The target is a tetratricopeptide repeat protein from Rhizobium.

Target sequence: MNAVGYYYQNGIGTKEDQTIARNWFQKAADAGSAAGALNLAWYYENGKDQDQAVAFQYYKKSAELNSASGRFALGRFYDDGLGTAVNRQEAIKWYLRAMDTGYNRAAYRLAFAYDATFSSDNAAENILLAMRQGDRQIADELKAFSPFTRTALKRSLLRRGLYNGPLDDEIDQPLKSALENYAMTYGG

Starting minibinder: MDELSKEEIVKAFAEAFKNQKSKGRKKERIDFIKGFAKENGIEASSSDDTIYFFVDGKIIKLDLSKD

Predicted starting complex, target first:
């Protein structure tokens, strides 16, 4: 069934529908619904009346009400400075809490956030975890990471018996082979 | 209508998603949409950049292959 495509083709999901939905989301959020707060935050991020500062406030509310998706989104807002100043320490905190409550794909963002805060061992471990979470393309993006994180990645792969080259910051063939082997062994 | 139905939630979400100015990584977007559905009690799955929402005996399809 192609009902969402059908709705889009026939104009279902109009601005009026968004206003009605927003009003119900507001009532639910006011009643303490984590899902209501999450929905309202998404509306202000992506709907017809976009306002990142308001979206931030409602993502924060949803995250405090234990929404895993809200926690991930709050982390993203801190990480990218959306509706708030950039704060990578807060981003890391909320990404970790999101995973603790069932959000299963935060390691990609964690790797970059840890790298930006010079937590290189944690960044390296989250590069590997992101590959297990299905973001295997991160292995082709190693140039975006600091030299410290690339060296830490080599150390981590050495401990796993997958890397046997120099512990420098070069993106060498043994490193690429180690990551391919890691993906075959632990990747889904 | 004392509550917003699951179909109405999916419809509003699909419209908001189509208006999203920053696309981000497609895998991240798909996972967020599925998490969003789960938090609203809506079963969702994905295949080949398409998300399928199972709502009240219907399948609602969001095709992201051309984003």
């Amino acid at each position: 069934m192609n009902a969402v495509g059908y709705y889009y083709q026939n104009g279902i999901g109009t601005k009026e529908d968004q206003t009605i939905a927003r009003n119900w989301f507001q009532k639910a959020a006011d009643a303490g619904s984590a899902a209501g707060a999450l929905n309202l935050a998404w509306y202000y991020e992506n709907g017809k009346d976009q306002d990142q500062a308001v979206a931030f406030q409602y993502y924060k509310k949803s995250a405090e009400l234990n929404s895993a998706s809200g926690r991930f989104a709050l982390g993203r807002f801190y990480d990218d400075g959306l509706g708030t100043a950039v704060n990578r320490q807060e981003a890391i905190k909320w990404y970790l809490r999101a995973m603790d409550t069932g959000y299963n794909r935060a390691a990609y963002r964690l790797a970059f956030a840890y790298d930006a805060t010079f937590s290189s061992d944690n960044a390296a471990e989250n590069i590997l975890l992101a590959m297990r979470q299905g973001d295997r393309q991160i292995a082709d993006e190693l140039k975006a990471f600091s030299p410290f994180t690339r060296t830490a990645l080599k150390r981590s792969l050495l401990r796993r018996g997958l890397y046997n080259g120099p512990l420098d910051d070069e993106i060498d063939q043994p490193l690429k082979s180690a990551l391919e082997n890691y993906a075959m062994t632990y990747g889904g | 209508m004392d509550e917003l139905s699951k179909e109405e939630i999916v419809k509003a979400f699909a419209e908001a998603f189509k208006n999203q100015k920053s696309k981000g990584r497609k895998k991240e977007r798909i996972d967020f949409i599925k998490g969003f559905a789960k938090e609203n009690g809506i079963e969702a799955s994905s295949s080949d950049d398409t998300i399928y929402f199972f709502v009240d005996g219907k399948i609602i399809k969001l095709d992201l292959s051309k984003d």

All structures here are models, and the effects on binding are estimates from them that have not been tested by experiment.

## Round 1: E15N

E15, in the binder's first helix, rests against the target's G13 and Q18. Replacing it with the shorter, neutral asparagine leaves predicted binding about where it was. N15 finds no consistent partner, and binder A14 loses touch with target Y8, so these contacts seem to count for little. The starting design remains the current lead.

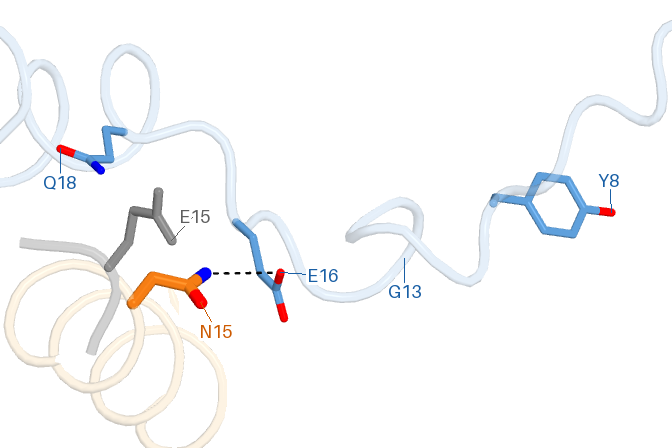
E15N beside target Y8, G13 and Q18, with the old side chain gray, the new one orange and target residues blue. Only one of the repeated predictions is pictured each time, with dashes for its possible hydrogen bonds; the text follows the consensus of the predictions, so the two can differ.

## Round 2: K18E + I60Y

The binder's K18, in helix 1, lies against target Y8, while I60, on strand 3, meets target A3. The double mutant is predicted to bind worse and is dropped. E18 only grazes target G11, and Y60 settles against target Y7. Losing the lysine's contact with the tyrosine ring may be the cost, but either mutation could be responsible.

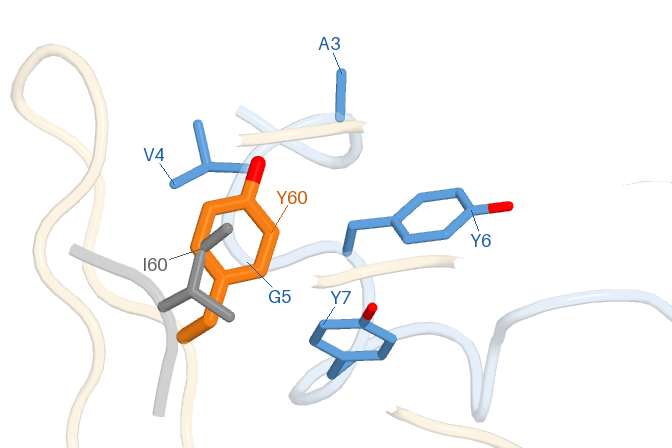
I60Y with the target stretch from A3 to Y7.

## Round 3: F36M

F36 projects from the binder's second helix onto target L38, N39 and W42. With methionine here, predicted binding is much stronger, and this becomes the current lead.

M36 keeps L38 and W42 but gives up N39, which binder F13 now reaches. Binder E15 also gains a hydrogen bond to the backbone of target G13. A slim, flexible side chain probably fits between the leucine and tryptophan more easily than a rigid ring, staying hydrophobic while letting its neighbours settle.

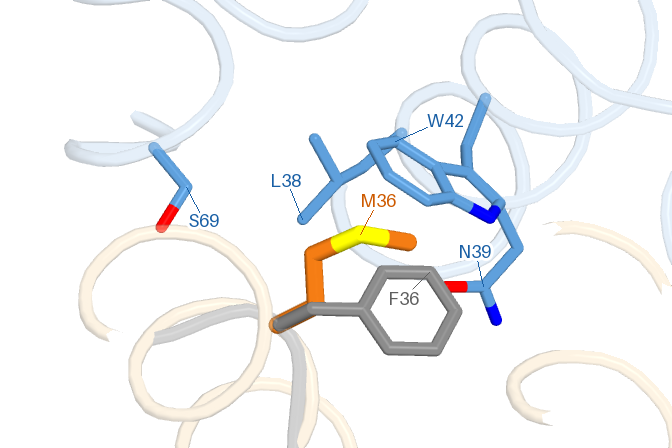
F36M among target L38, N39, W42 and S69.

## Round 4: A16I + I60T

In the current lead, A16 of helix 1 touches target W42 and N46, and I60 of strand 3 touches target Y8. Predicted affinity rises with the two mutations, and both are carried forward.

I16 holds the alanine's contacts and extends to target Q18 and Y43, whereas T60 has no lasting contact. The larger hydrophobic side chain plausibly fills space beside the target's aromatic rings, though neither mutation is tested alone. The gain comes even as binder A14 loses target Y8, and binder E15 loses its G13 hydrogen bond and Q18 contact.

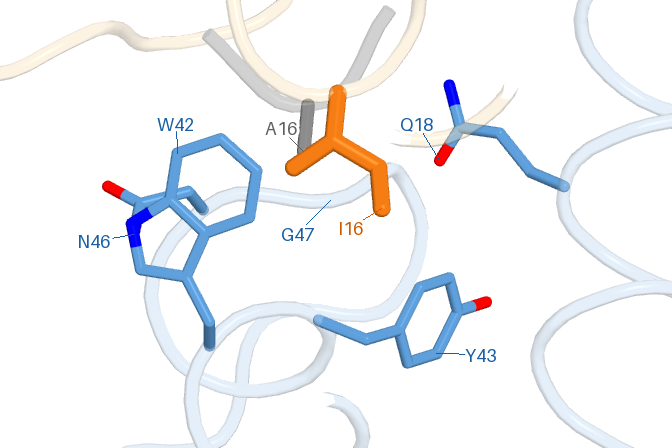
A16I with target Q18, W42, Y43 and N46.

## Round 5: S22M + K23R

S22 and K23 sit in the loop between the binder's first two helices, and neither regularly meets the target. Changing them together is expected to hurt, so the pair is left out. M22 and R23 do not engage the target either, and the contacts offer no explanation for the loss.

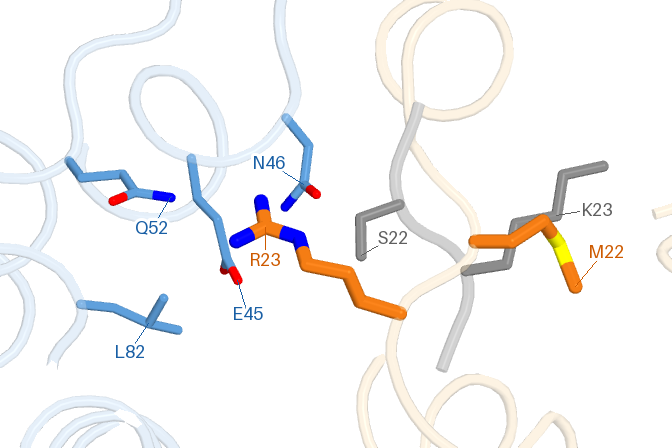
S22M + K23R, shown with target E45, N46, Q52 and L82.

## Round 6: S22M

The same loop serine, which has no partner on the target, now changes on its own. Predicted binding is again weaker, so S22M can cause a loss without K23R, and serine stays.

M22 remains clear of the target, while binder Q20 loses its hydrogen bond to target N46. That bond survives in round 5, so it cannot explain both results. Perhaps a small polar residue better supports the loop's shape.

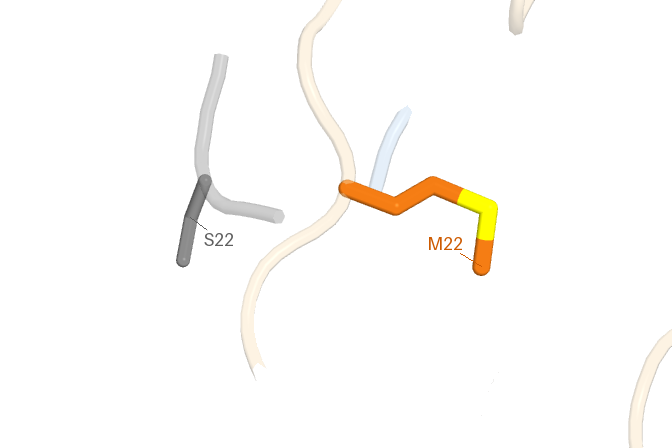
S22M, with the old binder laid onto the new pose and no target residue near enough to draw.

## Round 7: E15Q

Binder E15 now leans on target T14, with its negative charge close to that of target D17. Glutamine removes the charge at about the same length, and predicted affinity is essentially unchanged. Q15 only brushes target G13, T14 and Q18. The apparent repulsion is probably mild, and the current lead stands.

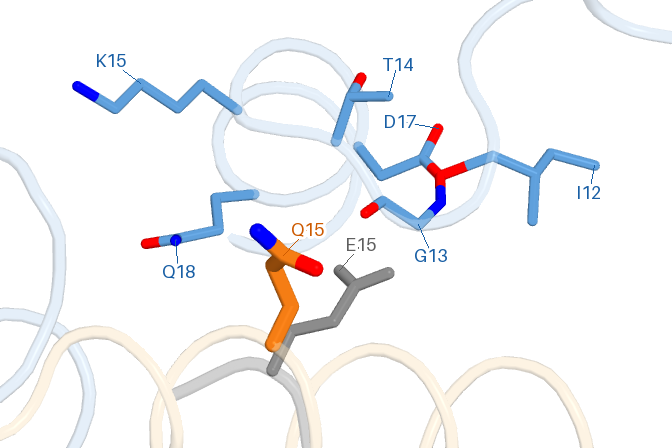
E15Q near target G13, T14, D17 and Q18.

## Round 8: E15N + K27R

Asparagine again replaces E15 beside target T14 and D17, this time alongside a change at K27, which hydrogen-bonds from helix 2 to the backbone of target G134. There is no clear predicted gain or loss, and neither mutation is kept.

N15 touches target G13 and bonds through its backbone to target Q18. R27 retains the G134 bond and forms a salt bridge with target D135, but also approaches the positive target R105. Attraction and repulsion may roughly cancel.

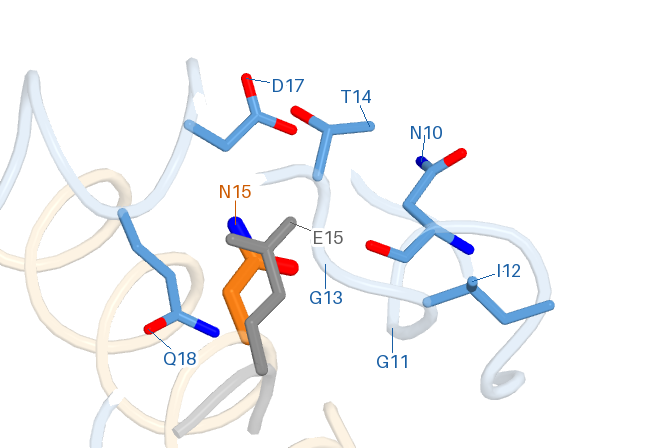
E15N with target G13, T14, D17 and Q18.

## Round 9: A12F + F13N

In helix 1, A12 skims target A21 and F25, while F13 sits against target N39 and W42. These mutations effectively move the aromatic ring back by one residue. Predicted affinity falls, and the pair is discarded.

F12 nestles among target I12, Q18, A21, F25 and Y43, and N13 hydrogen-bonds to target N39, but position 13 no longer covers W42. That aromatic contact may be worth more than all the additions, or the new ring may crowd the interface.

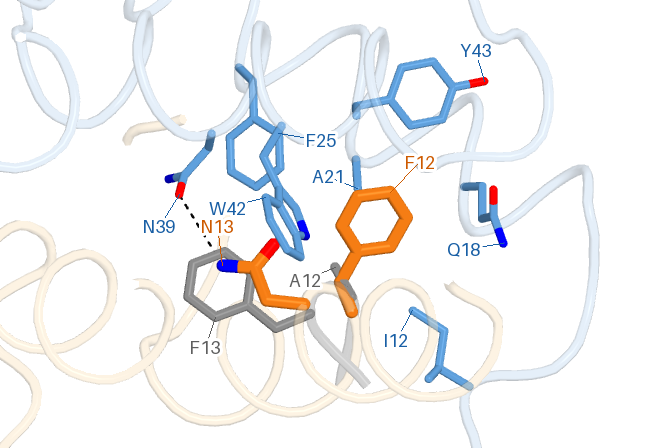
A12F + F13N among target A21, F25, N39, W42 and Y43.

## Round 10: D2E

D2, near the binder's N terminus, makes only glancing contact with target W24. Lengthening it to glutamate makes little difference to predicted binding, so it is not adopted. E2 does lie against the tryptophan, but a contact from a presumably mobile chain end may contribute little.

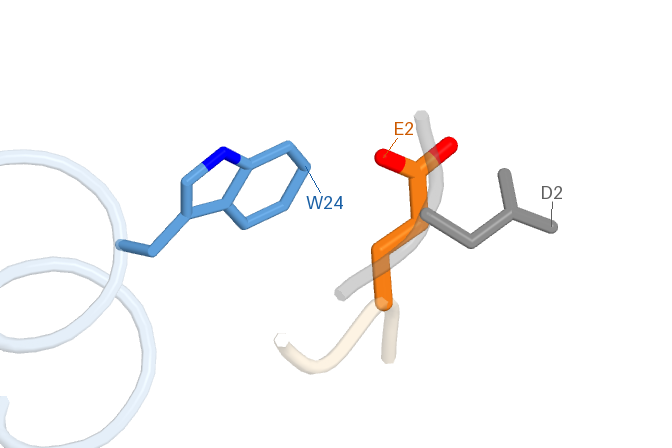
D2E next to target W24.

## Round 11: E15S + Q20N

Both binder side chains get shorter: E15, by target T14 and D17, and the loop residue Q20, which hydrogen-bonds to target N46. The variant is predicted to bind about as well as the current lead, which stays.

N20 preserves the N46 bond, suggesting that either amide can serve. S15 hydrogen-bonds to target Q18 and the backbone of target T14. Such bonds may do little more than replace those made with water.

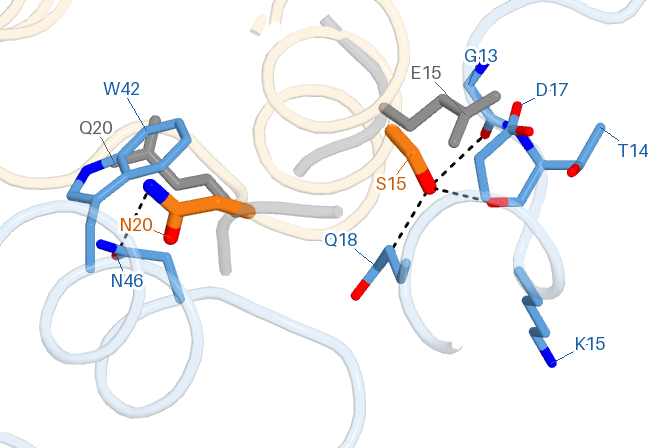
E15S + Q20N with target T14, Q18 and N46.

## Round 12: E39G

From helix 2, binder E39 lies against target L38 and S67, and hydrogen-bonds to the side chains of target S67 and S69 and the backbone of A68 and S69. Cutting it back to glycine brings a large predicted loss, and glutamate is retained.

G39 has only a faint contact with target A35. Serine hydroxyls and backbone amides at the start of a helix make a natural site for a carboxylate, so the mutation probably removes an anchor. Glycine may also loosen the binder's helix.

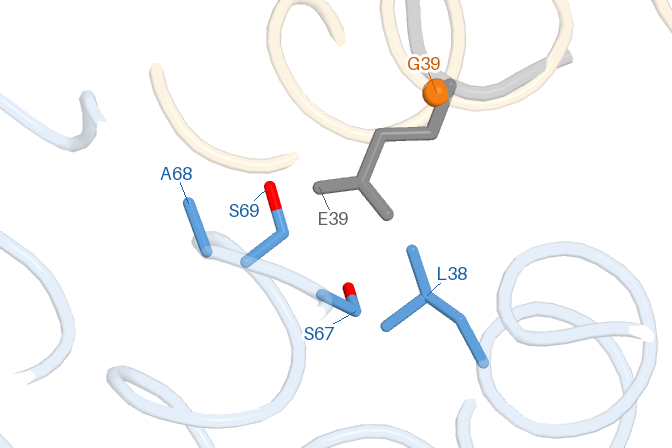
E39G facing target L38, S67, A68 and S69.

## Round 13: G35L

G35, also in helix 2, is just within reach of target S69. With leucine in its place, predicted affinity holds level and the current lead is unchanged. L35 meets target Y103, but binder F32 loses target F72, so the added bulk seems to trade one hydrophobic contact for another.

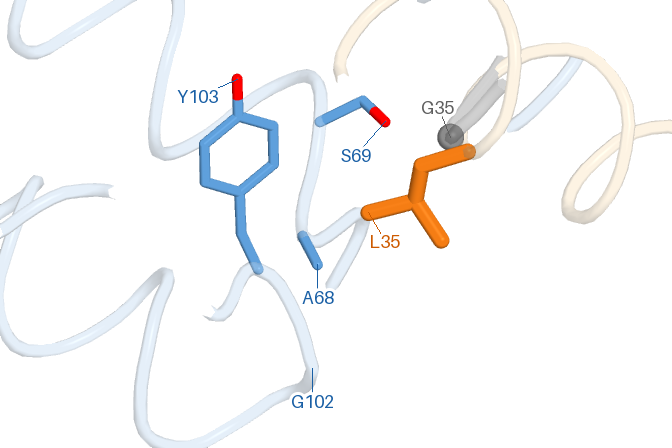
G35L near target A68, S69, G102 and Y103.

## Round 14: I16V + K27E

Binder I16 contacts target Q18, W42, Y43 and N46, and binder K27 bonds to the backbone of target G134. Trimming the first and reversing the charge of the second is expected to hurt, and neither change is kept.

V16 picks up target G47 but no longer reaches Y43. E27 loses the hydrogen bond and sits loosely by target R105 and D135, and binder I33 comes off target W42. Valine fills less space, and a carboxylate cannot donate a bond to a backbone carbonyl, so both mutations could contribute.

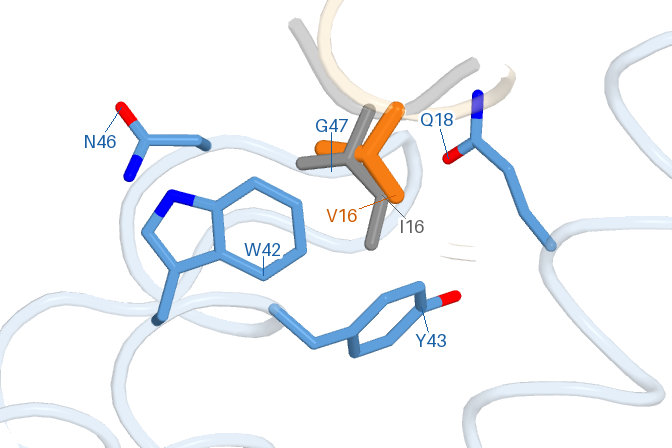
I16V among target Q18, W42, Y43, N46 and G47.

## Round 15: K27H + E39M

This pair alters the hydrogen bonding along helix 2, where K27 engages target G134 and E39 engages target S67, A68 and S69. Predicted binding is far weaker, and the variant is set aside.

H27 has only slight contact with target R105 and G134. M39 lies against target A34, A35, L38 and S67 but makes none of the glutamate's hydrogen bonds. Together with round 12, this suggests that hydrophobic contact cannot replace that polar network, although K27H may share the blame.

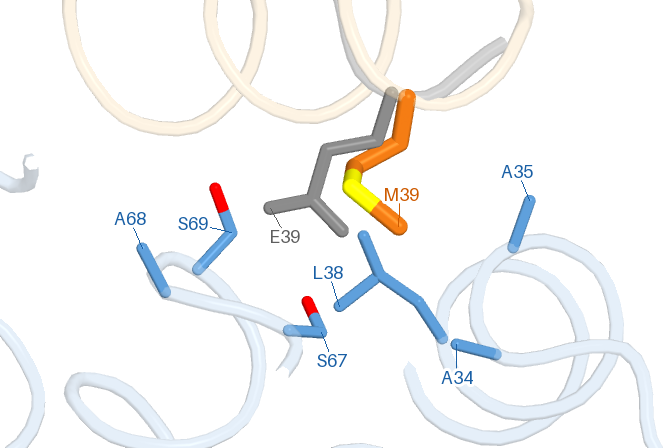
E39M with target A34, A35, L38 and S67 through S69.

## Round 16: E28S

E28, in helix 2, rests on target F72 and forms a salt bridge with target R109. The serine variant is predicted to bind worse, so E28 stays. S28 is left at the edge of contact with target F72, Y103 and R105. This site likely needs both glutamate's reach and its negative charge.

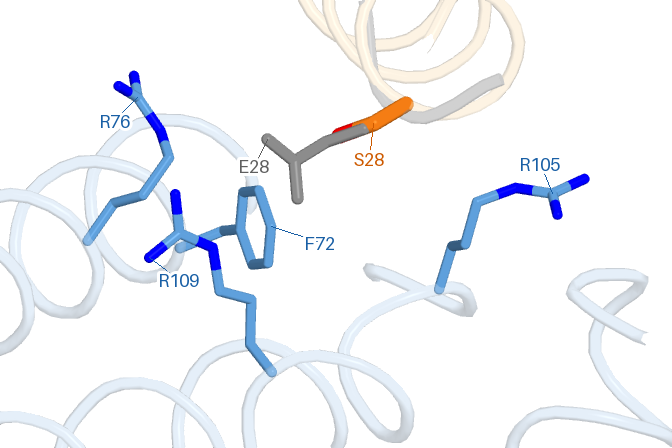
E28S opposite target F72, R76, R105 and R109.

## Round 17: E15R + K18I

Back in helix 1, E15 sits by target T14 and D17, while K18 has no regular partner in the current lead. Mutating both gives a predicted loss, and the pair is not taken forward.

R15 makes a hydrogen bond to T14 and a salt bridge with D17, and I18 stays off the target, so the contacts do not account for the result. Both variants that replace K18 fare worse, hinting that lysine supports this helix, but neither isolates it.

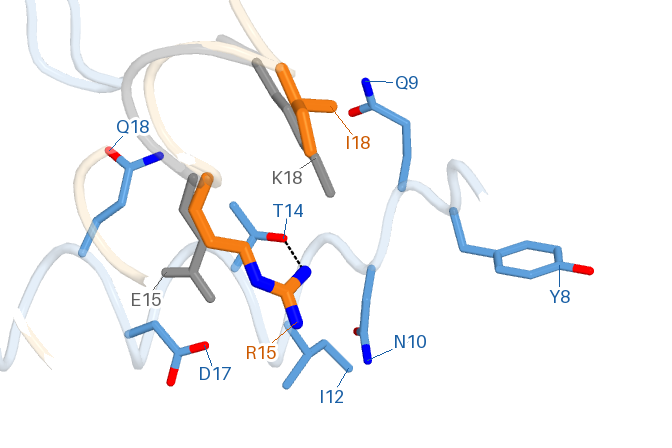
E15R + K18I, shown with target Y8, T14, D17 and Q18.

## The final design

The best design is the one from round 4, carrying F36M + A16I + I60T. It is predicted to bind far better than the start, and its interface is modeled with confidence.

Final sequence: MDELSKEEIVKAFAEIFKNQKSKGRKKERIDFIKGMAKENGIEASSSDDTIYFFVDGKITKLDLSKD

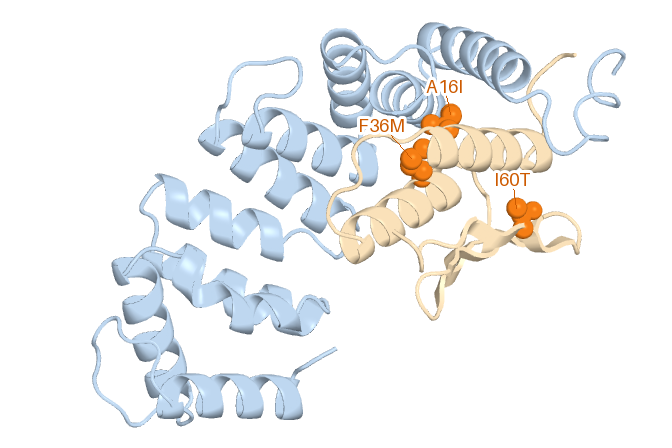
The final complex, with the target pale blue, the binder pale orange and side chains that differ from the start as orange spheres.

The predictions favor a binder that surrounds target W42 with hydrophobic side chains, here F13, I16, F32, I33 and M36. Fit appears to matter more than bulk. Flexible methionine at 36 gives the clearest single gain, while isoleucine at 16, which also reaches target Y43, is supported only by paired mutations.

Around that core, they favor glutamate at binder position 39 for the target's S67 to S69 segment, and at 28 for target R109. The model also retains salt bridges from binder R25 to target D135 and binder D31 to target R105, both untested. A hydrogen-bond donor with a long reach seems to suit binder position 27, and an amide suits 20.

The changes to avoid are removing either anchoring glutamate and putting methionine at loop position 22, and less certainly replacing binder F13 or K18. Binder position 15 tolerates several neutral polar residues, but extra contacts there, or at 2 and 35, bring no predicted gain.